Nanobody variants against a GIY-YIG domain-containing protein

The target is a GIY-YIG domain-containing protein from Selenomonadaceae, possibly a single domain of it. The site is mostly helical, and the binder is a nanobody (VHH).

Target sequence: MNYAYLLACADDSLYAGWTNDLRRRLAAHNDGTGSKYTRARRPVKFVYAEAFSTKEEAQKREYEIKKMRRSERLSLVRAGERRADMAALLSHINTEDAEQRRILNDGKESHADGRRVQ

Starting binder sequence: EVQLVESGGGVVQPGGSLRLSCAASGFTISDNIAFWYRQAAGIERELIARISKRGNPGYVDSVKGRFTISRDNSENTMYLQMNSLRAEDTGLYYCAKFELGPGYSSFRLIWGQGTLVTVSS

Co-folded model of the target and the binder:
């Protein structure tokens, strides 16, 4: 399955992309290997996605979304919130990524200084 | 056998508060990602809040700071505390359990029946 998507970035900008693996792509963006644009604006999260059978369809849709003004992208985000199953999937992926990043940060605390920072 | 039952809806003035409950049976609420959705007249259901298996909450922007999702694992029940209610919060409120197949090959929601919230001046 292939997806055209929007990310909300930390500066409130909306980044358009495509992927065949939503989980891997979000992790890459938040690890800093996804794109230069999103690396500078981490953390990011999915706020919209559309599924397509082919890569070509997803890439075409990504191109269309990239031409949209911000107000049009926000309309897609609002419409996507009403697609119950996709909204649940994106919320799950966003939550899983955020929880994994928190676990990794907790594991980096210094044992020489004693206590975990929460 | 899997069942979700919402309660606590009613009529409230703008600025008021309500607490919704979602009682789960046939499954353990804390083993699942659970959601609150709402449906205003004439539009599709929209996601408003979630709680992860670890208990971490998440909200859409329109309810952040006003709504709080929580759960009580000993009662197998999820809650939505709604404060500072507005006319646009009027709608039918649903809780849902997320079912996710291996490798995300399938995904769907199992719904409750809904509880009506009316915010009127």
């Amino acid at each position: 399955m292939n997806y055209a998507y929007l990310l909300a970035c930390a500066d409130d900008s909306l980044y358009a992309g495509w992927t065949n693996d939503l989980r891997r792509r979000l992790a890459a963006h938040n690890d800093g290997t996804g794109s230069k644009y999103t690396r500078a604006r981490r953390p990011v999260k999915f706020v919209y996605a559309e599924a397509f059978s082919t890569k070509e369809e997803a890439q075409k849709r990504e191109y269309e979304i990239k031409k949209m003004r911000r107000s049009e992208r926000l309309s897609l985000v609002r419409a996507g919130e009403r697609r119950a199953d996709m909204a649940a999937l994106l919320s799950h992926i966003n939550t899983e990524d955020a929880e994994q990043r928190r676990i990794l940060n907790d594991g980096k605390e210094s044992h020489a200084d004693g206590r975990r920072v929460q | 056998e899997v069942q979700l039952v919402e309660s606590g809806g009613g009529v409230v003035q703008p600025g008021g508060s309500l607490r919704l409950s979602c009682a789960a049976s046939g499954f353990t609420i804390s083993d699942n990602i659970a959601f609150w959705y709402r449906q205003a007249a004439g539009i599709e259901r929209e996601l408003i809040a979630r709680i992860s298996k670890r208990g971490n909450p998440g909200y859409v922007d329109s309810v952040k700071g006003r709504f709080t999702i929580s759960r009580d694992n000993s009662e197998n029940t999820m809650y939505l505390q709604m404060n500072s209610l507005r006319a646009e919060d009027t709608g039918l409120y649903y809780c849902a359990k997320f079912e996710l197949g291996p490798g995300y090959s399938s995904f769907r929601l199992i719904w409750g029946q809904g509880t009506l919230v009316t915010v009127s001046s």

Numbering is sequential along each chain and follows no antibody scheme. The site runs mainly from target E81 to I103, with R23 alongside, and mixes nonpolar side chains with polar and charged ones. All structures, and all judgments of whether binding rises, falls or holds, are computed rather than measured. Each round makes one or more swaps in the parent, the best design so far, and is compared with it.

Round 1. The binder's CDR1 takes F to Y at position 35, where the phenylalanine rests against target A88 and S91. The swap is predicted to make binding stronger. Y35 keeps the S91 contact and hydrogen bonds to the backbone of A88, which may explain the gain. Binder I33 also reaches target T95 and binder R54 reaches target I103, while binder R50 loses target S91. This variant becomes the parent.

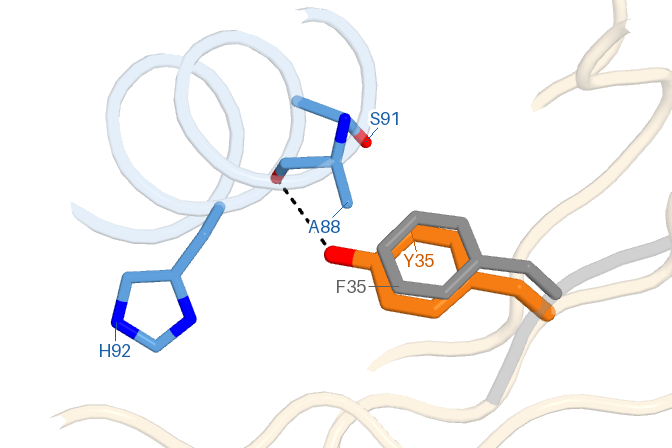
F to Y at position 35 beside target A88, S91 and H92, with the old side chain gray, the new one orange and target residues blue. Dashes in these pictures mark polar contacts in a single prediction; a bond that most other predictions lack is treated as absent in the text.

Round 2. The swap is R to G at position 54, in CDR2, where the arginine lies against target E99 and I103. With it, the binder may well bind far less avidly, according to the prediction. No reliable complex emerges. Glycine probably costs both packing and a positive charge near E99, and it may loosen the loop. The parent stays.

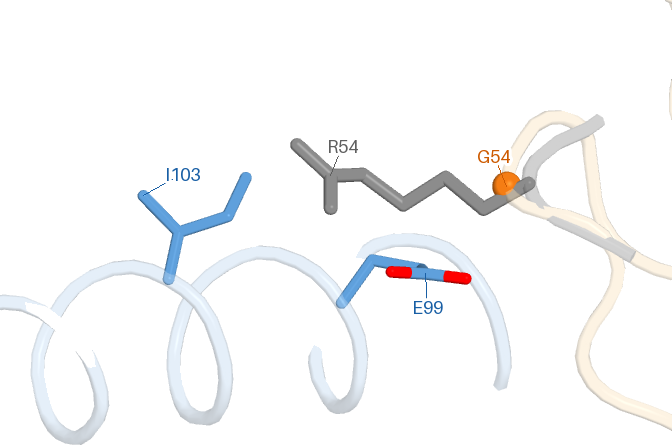
R to G at position 54, with target E99 and I103.

Round 3. This round pairs Y to R at position 35 with Y to W at position 104, in CDR3. Y35 bonds to the target's A88 backbone and touches S91. Y104 hydrogen bonds to target R23 and E96 and sits among R23, L89, H92 and I93. If the binder takes on both, its engagement is expected to be severely impaired. Its placement is uncertain, and this round cannot separate the swaps' effects. Neither is kept.

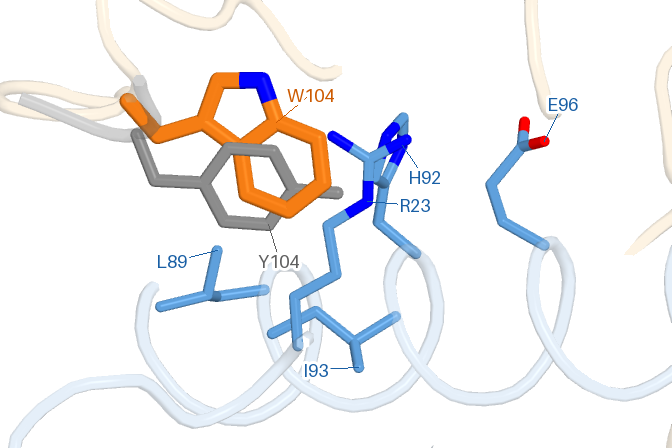
Y to W at position 104, with target R23, L89, H92, I93 and E96.

Round 4. CDR3 takes F to Y at position 98, whose ring contacts target A88, L89 and H92. The computed binding outlook is strongly negative. No dependable arrangement of the chains results, but a plausible reason is that the added hydroxyl lacks room or a polar partner in this largely nonpolar patch. The parent is unchanged.

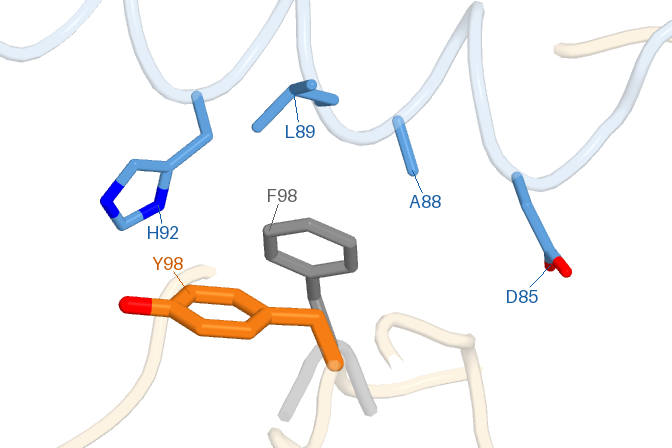
F to Y at position 98, laid onto the parent's pose, with target D85, A88, L89 and H92.

Round 5. The swap is N to K at position 56, a CDR2 residue that hydrogen bonds to target E99. It makes predicted binding much weaker, and the new contacts cannot be trusted. Although lysine complements the glutamate's charge, it may be too long to reproduce the asparagine's bonding geometry. N56 remains.

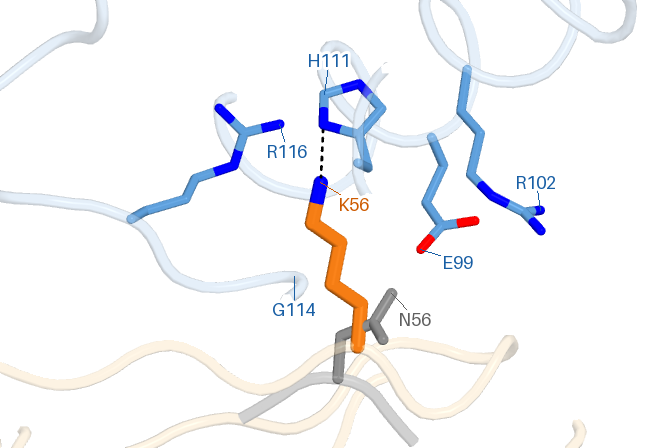
N to K at position 56, with target E99, R102, H111, G114 and R116.

Round 6. Y to S at position 35 accompanies R to D at position 50, in CDR2. Y35 meets target A88 and S91, while R50 touches and hydrogen bonds to target T95. With these swaps, the binder is predicted to bind far less avidly, and it finds no convincing position. Serine may leave a gap, and aspartate brings negative charge toward an acidic helix, but either could be responsible. Both are dropped.

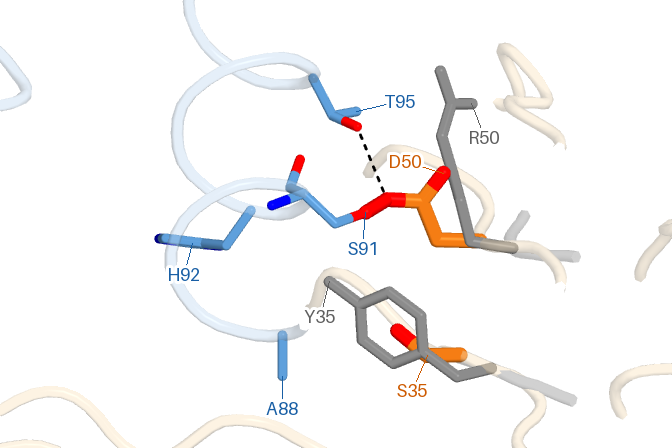
Y to S at position 35 and R to D at position 50, with target A88, S91, H92 and T95.

Round 7. CDR3 takes R to S at position 108, where the arginine only grazes target D85. If the binder adopts this swap, its modelled engagement will likely be impaired. S108 makes no consistent target contact, and binder E44 loses target R82. Such sparse contacts explain little, although attraction between the arginine and D85 may matter. The parent stands.

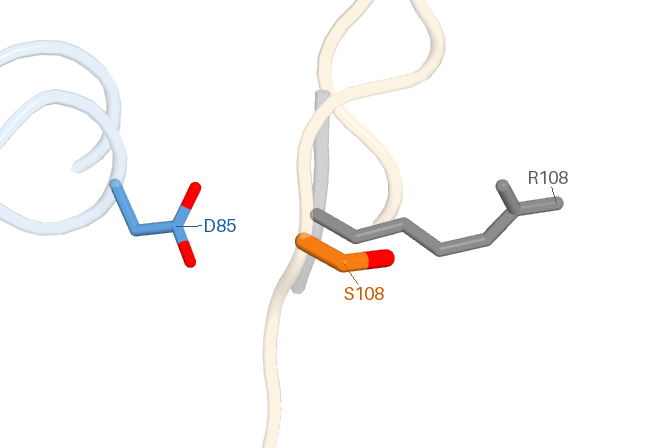
R to S at position 108, with target D85.

Round 8. The swap is Y to G at position 104, whose tyrosine bonds to target R23 and E96 and lies against L89, H92 and I93. The predicted outlook for binding is negative. G104 has no lasting contact with the target. Binder S52 and N56 settle against target E99, but binder Y35 and E44 lose packing with target S91 and R82, respectively. The missing ring and hydroxyl probably account for the decline, and the swap is discarded.

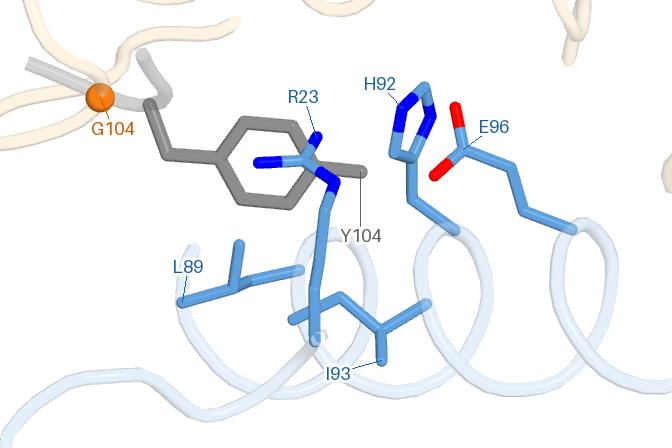
Y to G at position 104, with target R23, L89, H92, I93 and E96.

Round 9. Y to W at position 104 now comes alone, replacing the same tyrosine between target R23 and E96. It is predicted to make binding much weaker. W104 touches target R23, L89 and I93 but loses H92 and the tyrosine's hydrogen bonds. Binder Y35 also loses its bond to target A88, and binder E44 its contact with target R82. Because tryptophan fares worse than glycine, its bulk may disturb the wider interface, and it could suffice to explain round 3. Y104 stays.

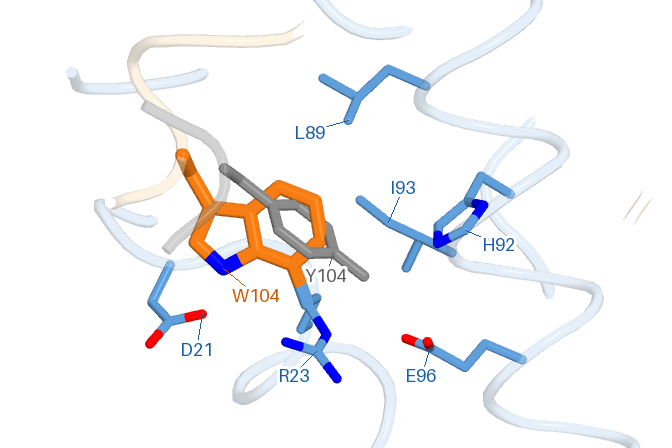
Y to W at position 104, with target D21, R23, L89, H92, I93 and E96.

Round 10. CDR3 takes L to E at position 109, where the leucine covers target A84 and A88. With this swap, the binder is expected to hold the target far less avidly. No credible bound structure results. The alanines' methyl groups offer a carboxylate no partner, and nearby target D85 may repel it. The parent is retained.

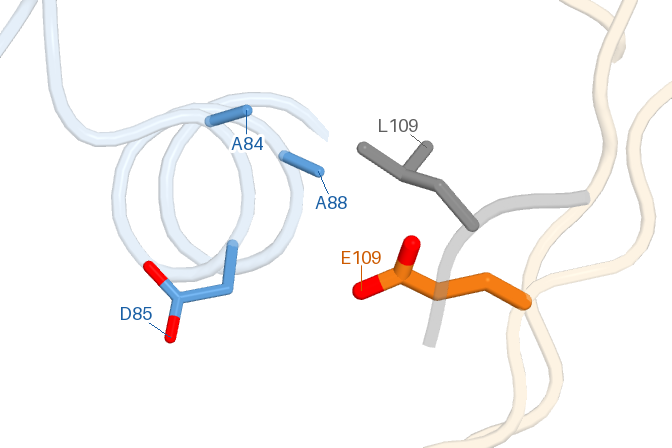
L to E at position 109, with target A84, D85 and A88.

Round 11. The swap is F to L at position 98, replacing the ring against target A88, L89 and H92. If the binder takes it on, its predicted engagement is greatly enhanced. L98 touches A88 and H92 but not L89. Elsewhere, binder Y104 gains a hydrogen bond to target H92, and binder F107 and L109 gain contact with target M86 and D85, respectively. A smaller nonpolar side chain may let CDR3 seat more closely. This variant becomes the parent.

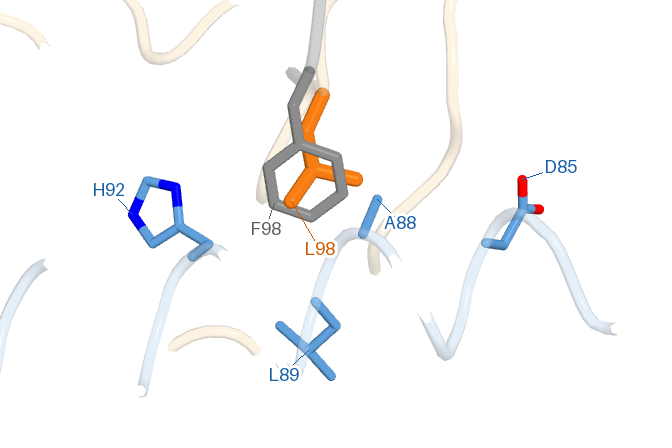
F to L at position 98, with target D85, A88, L89 and H92.

Round 12. L to Q at position 100 accompanies Y to Q at position 104. L100 leans on target H92, while Y104 contacts target R23, L89 and I93 and hydrogen bonds to H92 and E96. The modelled binding outlook is sharply negative, with no trustworthy geometry. Flexible amides probably replace the packing around H92 poorly, though neither swap is isolated. Neither carries forward.

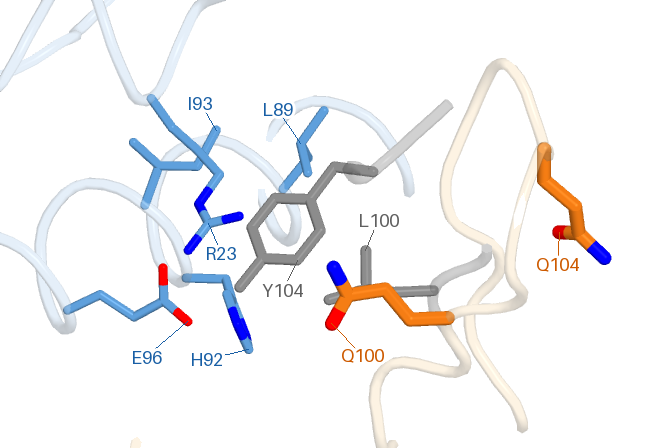
L to Q at position 100 and Y to Q at position 104, laid onto the parent's pose, with target R23, L89, H92, I93 and E96.

Round 13. CDR2 takes R to K at position 54, where the arginine touches target E99 and I103. The swap makes predicted binding about the same. K54 keeps E99 and loses I103. Together with round 2, this suggests that a long, positive side chain near E99 matters more than the I103 contact. The parent keeps R54.

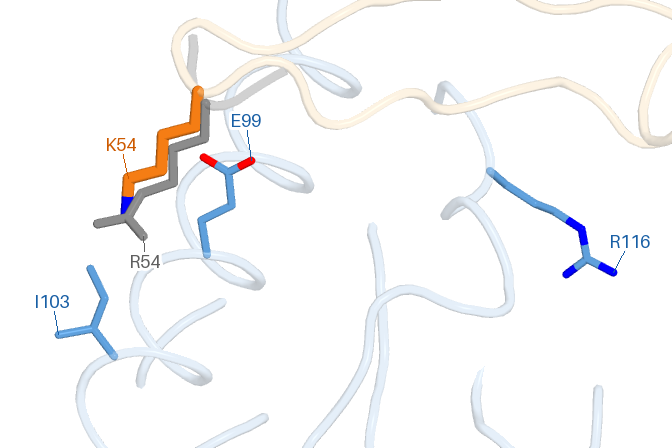
R to K at position 54, with target E99, I103 and R116.

Round 14. CDR1 takes I to T at position 33 and Y to F at position 35. I33 touches target H92 and T95, while Y35 rests on target A88 and bonds to its backbone. With the pair, the modelled binder may well bind more avidly. T33 touches H92 and hydrogen bonds to it, and F35 stays on A88 without the backbone bond. Since round 1 favors tyrosine, threonine is the likelier source of the gain, but it is never tested alone. Both swaps pass into the new parent.

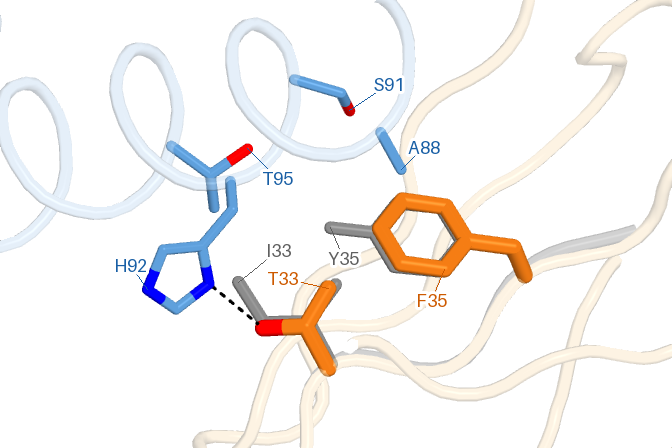
I to T at position 33 and Y to F at position 35, with target A88, S91, H92 and T95.

Round 15. The swap is L to Q at position 98, where the leucine meets target A88 and H92. If the binder takes on glutamine, its engagement is expected to be greatly impaired. The complex is too uncertain to assign contacts. Glutamine is close to leucine in size, so its polarity is the probable fault, consistent with round 4. L98 remains.

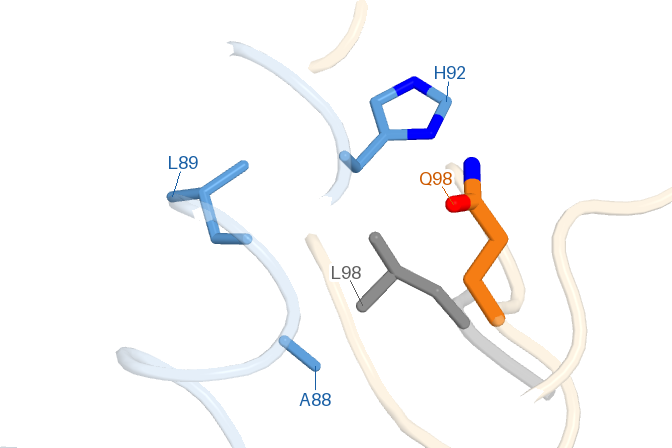
L to Q at position 98, with target A88, L89 and H92.

Round 16. T to D at position 33 accompanies R to Q at position 50. T33 touches and hydrogen bonds to target H92, as R50 does to target T95. The computed outlook for binding is negative. D33 preserves the H92 interactions, and Q50 bonds to target S91 and T95 while packing against S91. Binder E44 gains a salt bridge with target R82 and binder Y104 gains contact with target L89, but binder L47 loses target A87. These contacts do not explain the decline, which may reflect a more negative binder facing an acidic helix. The parent stays.

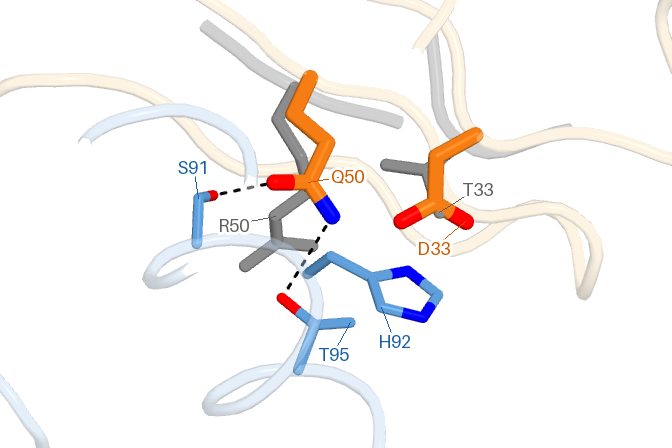
T to D at position 33 and R to Q at position 50, with target S91, H92 and T95.

The best design overall comes from round 14 and is predicted to bind far better than the start. It differs by I to T at position 33 and F to L at position 98, since position 35 returns to phenylalanine.

Final binder sequence: EVQLVESGGGVVQPGGSLRLSCAASGFTISDNTAFWYRQAAGIERELIARISKRGNPGYVDSVKGRFTISRDNSENTMYLQMNSLRAEDTGLYYCAKLELGPGYSSFRLIWGQGTLVTVSS

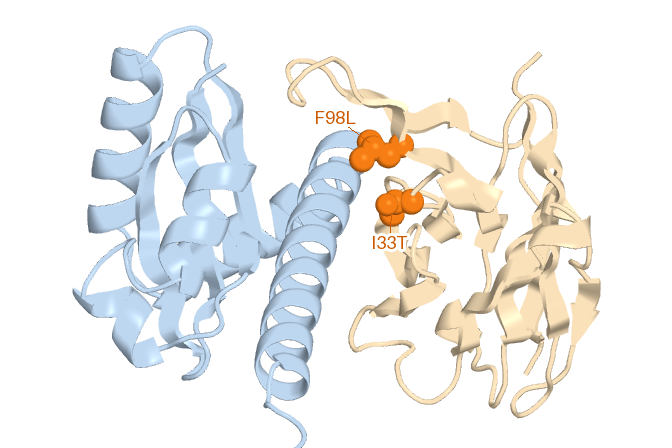
The whole final complex, with the target pale blue, the binder pale orange and the side chains that differ from the start as orange spheres.

The predictions favor a binder that covers the target from A84 to I93 with well-fitted nonpolar side chains. Leucine is the best residue tried at binder position 98, leucine suits 109, and phenylalanine or tyrosine serves at 35. Tyrosine is preferred at 104, where it combines packing with hydrogen bonds to target H92 and E96. Binder Y37, L47, L100, F107 and W111 extend this surface, though none is varied alone.

Around that core, the predictions favor threonine at binder position 33, as tested alongside F35, facing target H92. Near target E99, they favor asparagine at binder position 56 and arginine or lysine at 54. They also support keeping binder R108 and, on the evidence of paired swaps only, R50. They disfavor polar groups at 98, a carboxylate at 109, glycine at 54 or 104, tryptophan at 104, lysine at 56, and swaps that make the binding face more negative.